# Designing a nanobody against an Xre/MbcA/ParS-like antitoxin

The target is a bacterial antitoxin Xre/MbcA/ParS-like toxin-binding domain-containing protein.

Target sequence: MSTLTEILSTDKIPAGEVSVFIKEIIQNTGVTEKTLAQAIGMSESQLHRMISKKSGNYRKHTVRPLERIAILVEEARKTLTAKGAKKWLNTPNPYLHDVAPILCLRSDKELEKVLSILASIKYGFPA

Starting nanobody, numbered sequentially along the chain: EVQLVESGGGVVQPGGSLRLSCVASRITSALGFIAWYRQTPGNQRDWLATIAGSGMPAYADSVKGRFTVSRDNAKNTVYLQMNSLRPEDTALYYCRDGFRGYWGQGTLVTVSS

The predicted pose of the binder on its target:
């Protein structure tokens, strides 16, 4: 039996919440707004508007690329130190054709690949 | 499995204050953020405030200046301090874990004379 509340709130994310989420990502990754915009497939001006906007809503699918970054950051910080995660996320990786992990998250399948590379560190493989 | 438990609701007079708590068995959302919402019968839930793992908050215009969100990571608890309460703040108050929308069962706040 699901609650009515789960049904009613599934598809819209308040803009104020998205703004804080973007700022939290920048703080945890050390990326520039330019790099973040590239990572999520937006222009810098679109990203800046999302950071600045205080009212209204975004659809979940619009926010999904940001969610992928946050998932990777959380897992990287669990596997590495906070400083190590920042370095790893931004360092070109040979298993990713010399592209930084944070730039390899354009789909859920890409996220899965990057997470598997990160997980290999737990088991003693270089990554 | 994530469990969220809201508490601290009750009956207060207009102008009064309450502090709500949201205890999580674990934080499973990316970057550990928790949001507060409220709902009146027949209406959709309204977003009130969000707090990120860092402690960075955001507020809806309707409650800015009256409500404050804070967190105590050692206790896996997020608080909503509600001041200058008005009858229109009467609602069922929920916390939510991340974008995935796991919700608690709610705590009732009634503001009436």
């Amino acid at each position: 039996m699901s609650t009515l509340t789960e049904i009613l709130s599934t598809d819209k994310i308040p803009a104020g919440e998205v703004s804080v989420f973007i700022k939290e990502i920048i703080q945890n990754t050390g990326v520039t707004e330019k790099t973040l915009a590239q990572a999520i497939g937006m222009s810098e001006s679109q990203l800046h508007r999302m950071i600045s906007k205080k009212s209204g809503n975004y659809r979940k699918h619009t926010v999904r690329p940001l969610e992928r970054i946050a998932i990777l950051v959380e897992e990287a910080r669990k596997t590495l130190t906070a400083k190590g995660a920042k370095k790893w996320l931004n360092t070109p990786n040979p298993y990713l054709h010399d592209v930084a992990p944070i730039l390899c998250l354009r789909s859920d399948k890409e996220l899965e690949k990057v997470l598997s590379i990160l997980a290999s560190i737990k088991y003693g493989f270089p990554a | 499995e994530v469990q969220l438990v809201e508490s601290g609701g009750g009956v207060v007079q207009p102008g009064g204050s309450l502090r709500l708590s949201c205890v999580a068995s674990r934080i499973t959302s990316a970057l550990g953020f928790i949001a507060w919402y409220r709902q009146t019968p027949g209406n959709q839930r309204d977003w009130l405030a969000t707090i990120a793992g860092s402690g960075m908050p955001a507020y809806a215009d309707s409650v800015k200046g009256r409500f404050t969100v804070s967190r105590d990571n050692a206790k896996n608890t997020v608080y909503l301090q509600m001041n200058s309460l008005r009858p229109e703040d009467t609602a069922l108050y929920y916390c939510r874990d991340g974008f995935r929308g796991y919700w608690g069962q709610g705590t009732l706040v009634t503001v009436s004379s």

All structures here are computed, so every effect on binding is a prediction rather than a measurement.

## Design 1: A52N, G53R, M56Y

How do three larger CDR2 side chains fare?

Prediction: The nanobody is predicted to bind much more weakly. In the starting design, A52 and G53 sit by target E24, while M56 lies against target V20 and K23. The variant has no reliable binding pose, possibly because this snug patch is overcrowded.

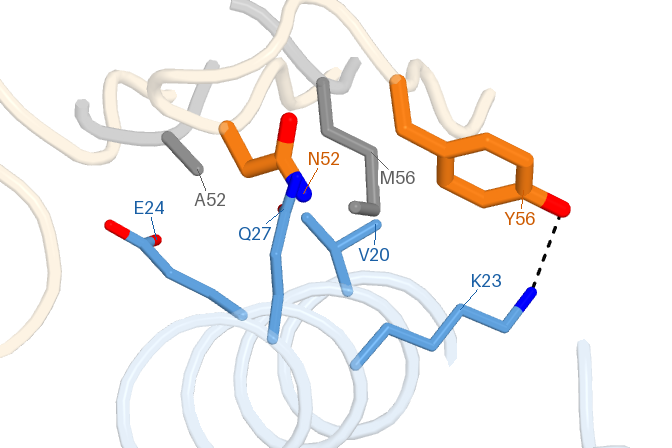
M56Y and A52N near target V20, K23 and E24, with old side chains gray, new ones orange and target residues blue. Dashes in these pictures mark polar contacts in a single prediction; a bond that most other predictions lack is treated as absent in the text.

## Design 2: A58T, F99R

What follows from threonine in CDR2 and arginine in CDR3?

Prediction: The effect is strongly negative. Binder A58 only grazes target G16 and V20, but F99 nestles among target I13, E17, F21, V63 and E67. No dependable complex emerges. Putting a charge among those nonpolar groups is a plausible cause.

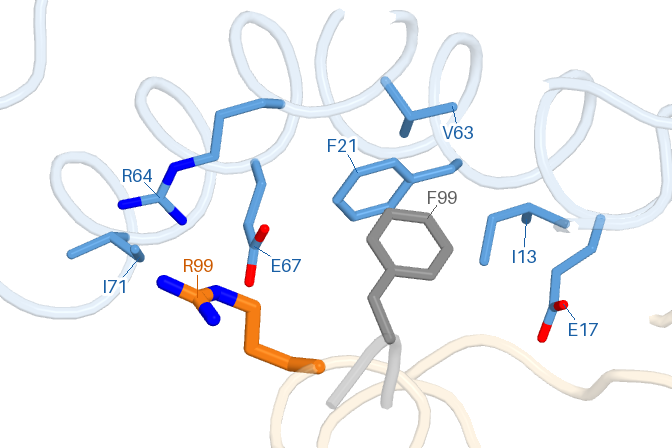
F99R laid onto the earlier pose near target I13, F21 and V63.

## Design 3: A30V, L31F, A52S

What do bulkier CDR1 residues and a CDR2 hydroxyl do?

Prediction: This design is predicted to bind better and becomes the incumbent. The pose shifts. F31 keeps leucine's contacts with target F21, E24, I25, N28, A70 and V73 and adds E74, while V30 brushes target F21 and A70. S52 gains a hydrogen bond to target E24 that alanine's methyl cannot make. Both packing and polar complementarity may contribute.

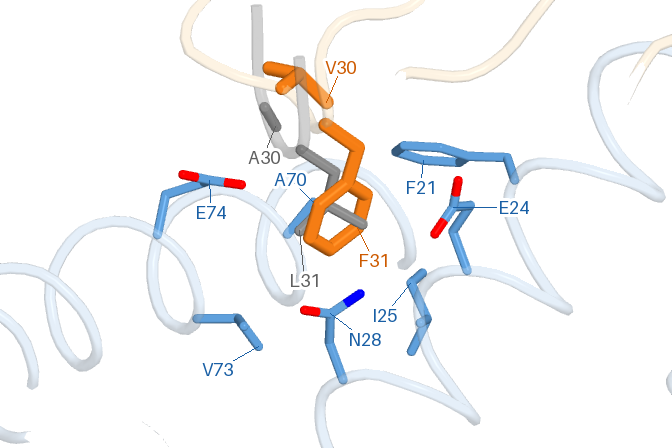
L31F and A30V near target F21, I25, A70 and V73.

## Design 4: F31L, R96L

What happens with leucine at both positions?

Prediction: The pair is computed to be highly unfavorable, with no credible pose. It removes the F31 ring and binder R96's salt bridge to target E17. Since the starting design accommodates L31, suspicion leans toward R96L, though that change is not isolated.

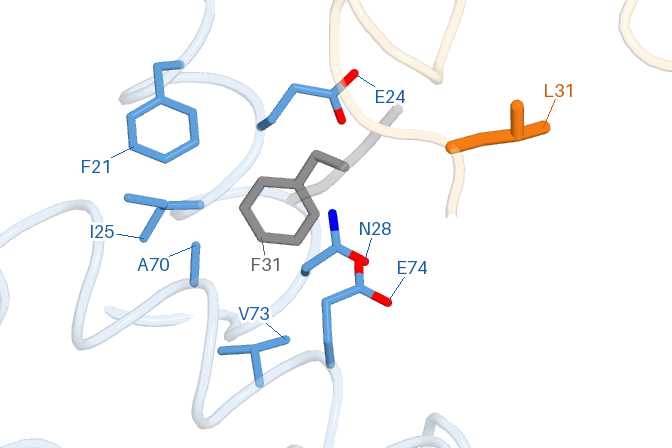
F31L laid onto the earlier pose near target F21, I25 and V73.

## Design 5: V30I, P57A

How do isoleucine in CDR1 and alanine in CDR2 compare with the incumbent?

Prediction: Binding is predicted to be about the same, so the incumbent stays. I30 meets target N28 and R77 and forms a backbone hydrogen bond with E74, where V30 made only glancing contacts. A57, like proline, skims target V20. The added contacts bring no evident benefit.

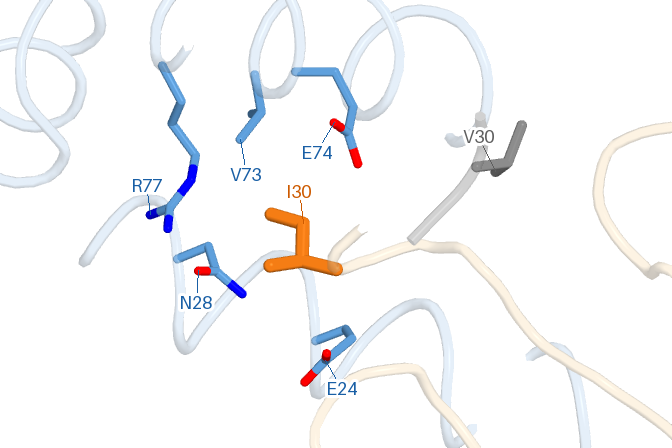
V30I near target N28, E74 and R77, with the old binder laid onto the new pose.

## Design 6: F31L, F33P

What if leucine and proline replace the CDR1 phenylalanines?

Prediction: Much weaker binding is predicted. Binder F33 normally covers target E17, V20, F21 and E24, next to the F31 site. The variant cannot be placed with confidence; it loses aromatic surface, and proline may distort the backbone.

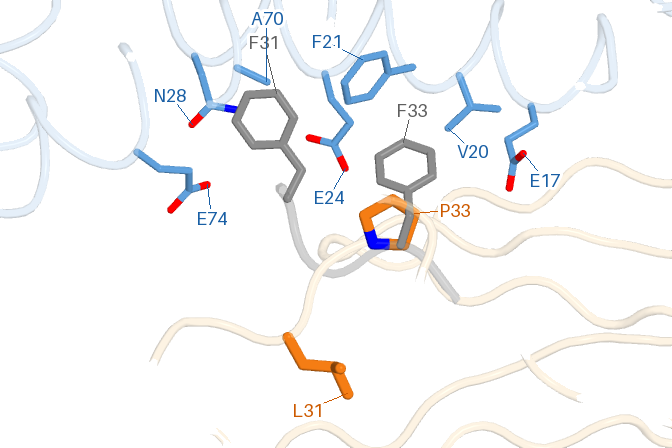
F31L and F33P laid onto the earlier pose near target V20, F21 and E24.

## Design 7: S52R, G53S, F99L

What comes of pairing a CDR2 arginine and serine with a CDR3 leucine?

Prediction: The predicted effect is sharply negative, and the pose is uncertain. Arginine might complement target E24, but it is far longer than S52, which already hydrogen-bonds there beside G53. Leucine also offers less surface than F99 to target I13, F21 and V63.

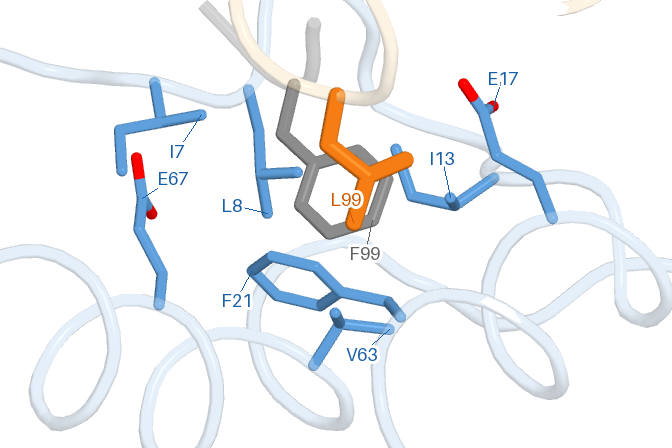
F99L near target I13, F21 and V63.

## Design 8: F33Y, S54G

What if one position gains a hydroxyl and another loses one?

Prediction: This variant is predicted to bind far worse. Y33 retains target V20 and F21 but loses E17 and E24. G54 gives up serine's hydrogen bonds to target E24, and binder T50 loses its bond to E17. New links from binder Y37 to target E17 and binder R100 to target E74 apparently do not compensate.

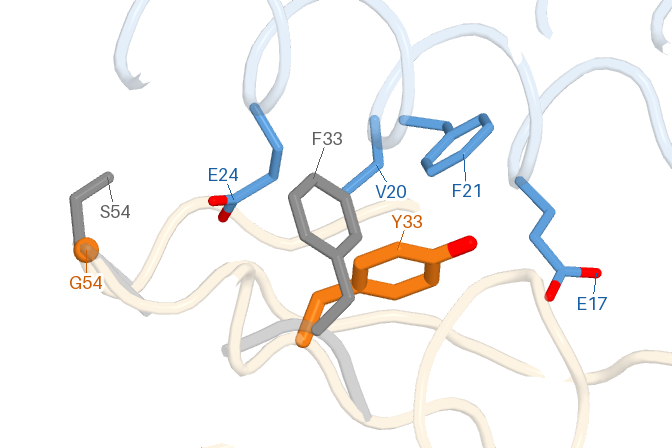
F33Y and S54G near target V20, F21 and E24, with the old binder laid onto the new pose.

## Design 9: F31Y, F33Y

How does tyrosine fare at both CDR1 sites?

Prediction: The changes are computed to be very unfavorable, yielding no trustworthy complex. Both original rings touch target F21, with F31 also against I25 and V73. Hydroxyls may lack room or bonding partners on this nonpolar surface.

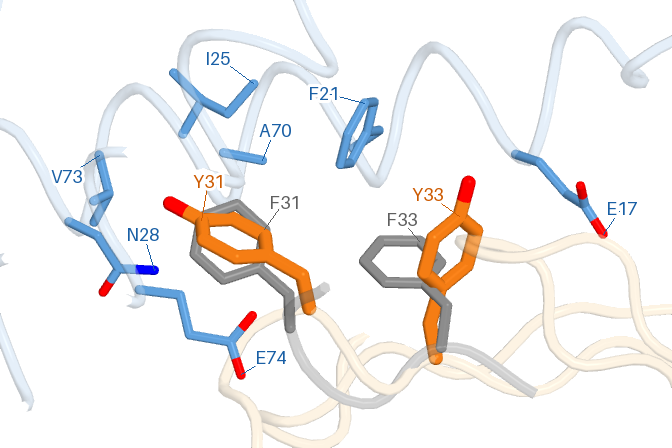
F31Y and F33Y near target F21, I25 and V73.

## Design 10: P57I, G98V

What do branched side chains do in CDR2 and CDR3?

Prediction: The nanobody is predicted to bind more tightly, making this the incumbent. I57 stays at the fringe of target V20. V98 rests against target E17, where glycine had no lasting contact, and binder V30 reaches target N28. Filling space at 98 is a reasonable explanation, although I57 could contribute.

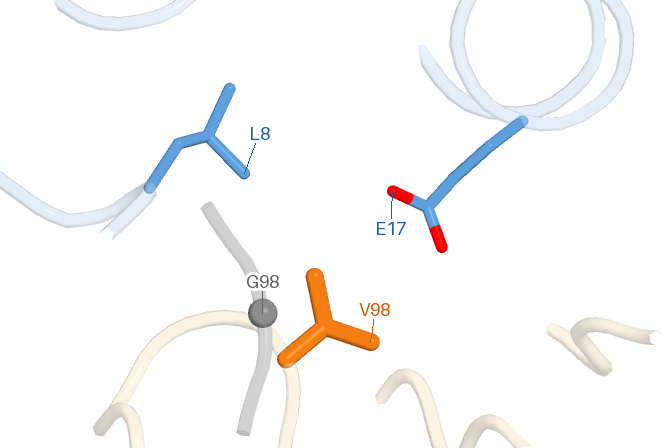
G98V near target L8 and E17.

## Design 11: S29N, F31K, F99W

How do asparagine and lysine in CDR1 combine with tryptophan in CDR3?

Prediction: The effect is markedly negative. The pose moves, and N29 and K31 both disengage, losing hydrogen bonds to target E74 and the ring's broad packing. W99 keeps target F21 and A70 and adds E24, seemingly too little to offset those losses.

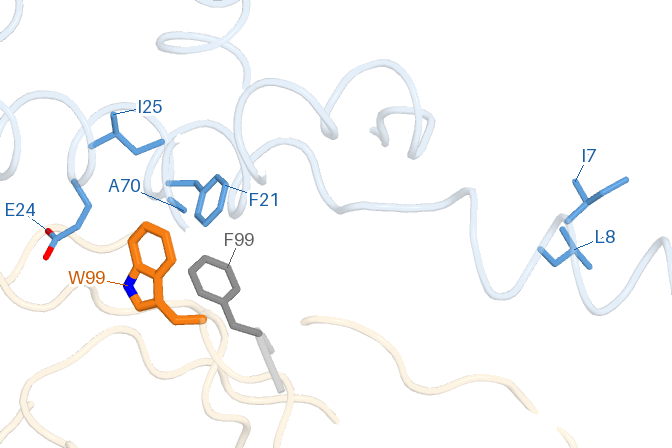
F99W near target F21, E24 and A70.

## Design 12: F33W, R96Y

What follows from tryptophan at 33 and tyrosine at 96?

Prediction: Binding is predicted to be much worse, with no convincing pose. Tryptophan may be too large for F33's place against target V20, F21 and E24. In this incumbent R96 merely brushes target T10, so its contacts explain little.

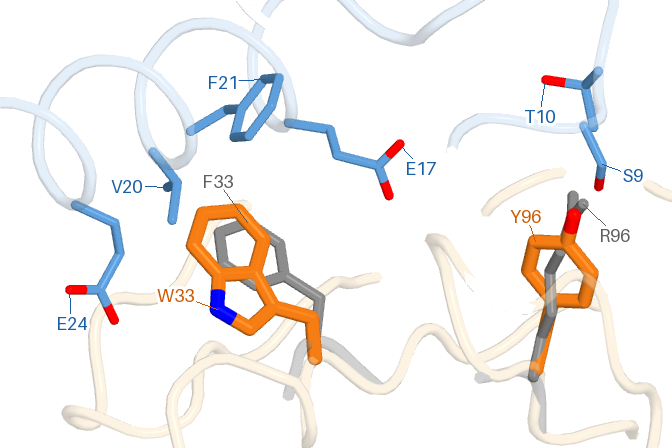
F33W and R96Y laid onto the earlier pose near target T10, V20 and F21.

## Design 13: T50R, S54F, R96Q

What if two CDR2 residues grow while arginine 96 becomes glutamine?

Prediction: The combination is computed to be strongly unfavorable. Binder T50 and S54 normally hydrogen-bond to target E17 and E24, respectively. No reliable arrangement is found, perhaps because bulky replacements disrupt these short-range pairings. The role of Q96 is unclear.

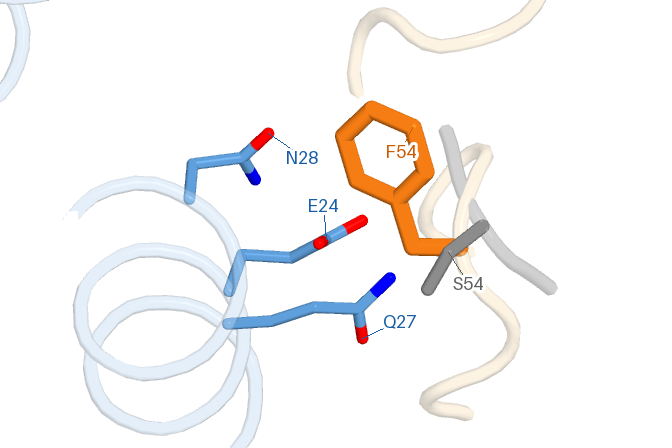
S54F laid onto the earlier pose near target E24, Q27 and N28.

## Design 14: F33S, R96Y

How does serine at 33 fare alongside tyrosine at 96?

Prediction: The design is predicted to bind far more weakly. S33 only grazes target V20, leaving the ring's contacts with F21 and E24 unreplaced. Y96 lightly touches target L8 and E17. Lost packing is a likely factor, but R96Y could also be costly.

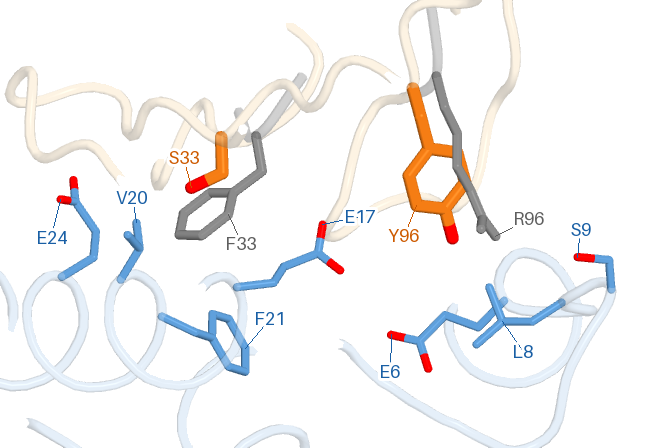
R96Y and F33S near target L8, E17, V20 and F21.

## Design 15: F31S, T50I, S54D

What do serine, isoleucine and aspartate do together?

Prediction: The predicted effect is heavily negative. In a shifted pose, S31 leaves the target and I50 packs against target E17 and V20 without threonine's hydrogen bond. D54 gains a salt bridge to target R77 and a hydrogen bond to N28, but sits near E24, whose like charge probably repels it.

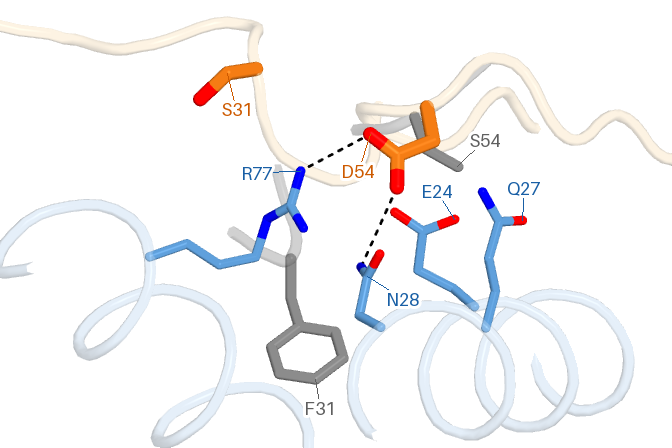
F31S and S54D near target E24, N28 and R77, with the old binder laid onto the new pose.

## Design 16: G53P, S54G

What happens when this CDR2 stretch becomes proline-glycine?

Prediction: Much worse binding is predicted. P53 makes closer contact with target E24, and G54 keeps a backbone hydrogen bond there, but serine's side-chain bond disappears. Design 8 also carries S54G, which suggests, without proving, that this hydroxyl matters.

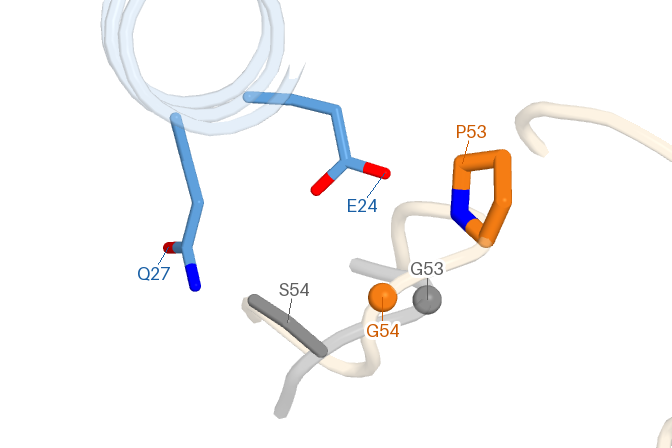
S54G and G53P near target E24 and Q27.

## Design 17: M56I, R100Y

How do isoleucine at 56 and tyrosine at 100 fare?

Prediction: The pair is computed to be favorable and becomes the incumbent. I56 retains target V20 and K23 while releasing E24. Y100 hydrogen-bonds to target E74 and K78, where arginine had no stable contact. Those bonds plausibly help, though the two changes are not separated.

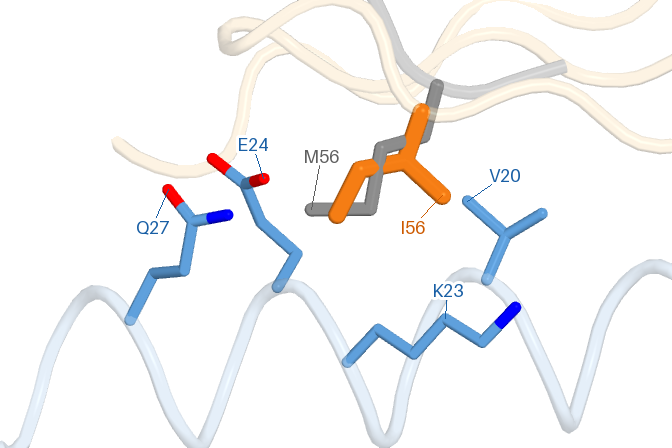
M56I near target V20, K23 and E24.

## The resulting nanobody

Design 17 is the best overall, carrying A30V, L31F, A52S, M56I, P57I, G98V and R100Y. It is predicted to bind far better than the start, with a confidently modeled interface.

Final sequence: EVQLVESGGGVVQPGGSLRLSCVASRITSVFGFIAWYRQTPGNQRDWLATISGSGIIAYADSVKGRFTVSRDNAKNTVYLQMNSLRPEDTALYYCRDVFYGYWGQGTLVTVSS

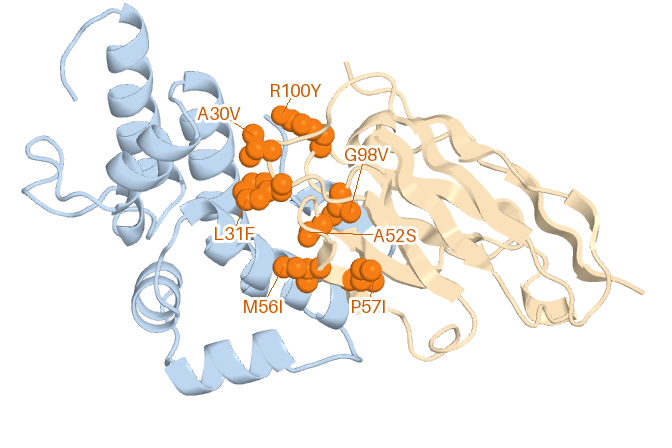
The final complex, with the target pale blue, the binder pale orange and side chains that differ from the start as orange spheres.

## What this target wants

The predictions favor a nonpolar core. Binder F31 covers target I25, A70 and V73, F33 covers V20 and F21, and F99 meets A70 and I71. Branched side chains fill in around them: binder V30 against target E74 and R77, I56 against V20 and K23, and V98 against I7, E17 and F21.

They also favor hydroxyls facing the target's acidic residues: binder T50 for E17, small serines at 52 and 54 for E24, and Y100 for E74 and neighboring K78. Binder R96, which ends up hydrogen-bonded to the backbone of target E6, is best retained.

Avoid charged or small polar replacements for the core phenylalanines, tyrosine at 31 or 33, bulky residues at 50 and 52–54, and glycine or aspartate at 54. These changes all come in combinations, so each warning is an inference from the predictions.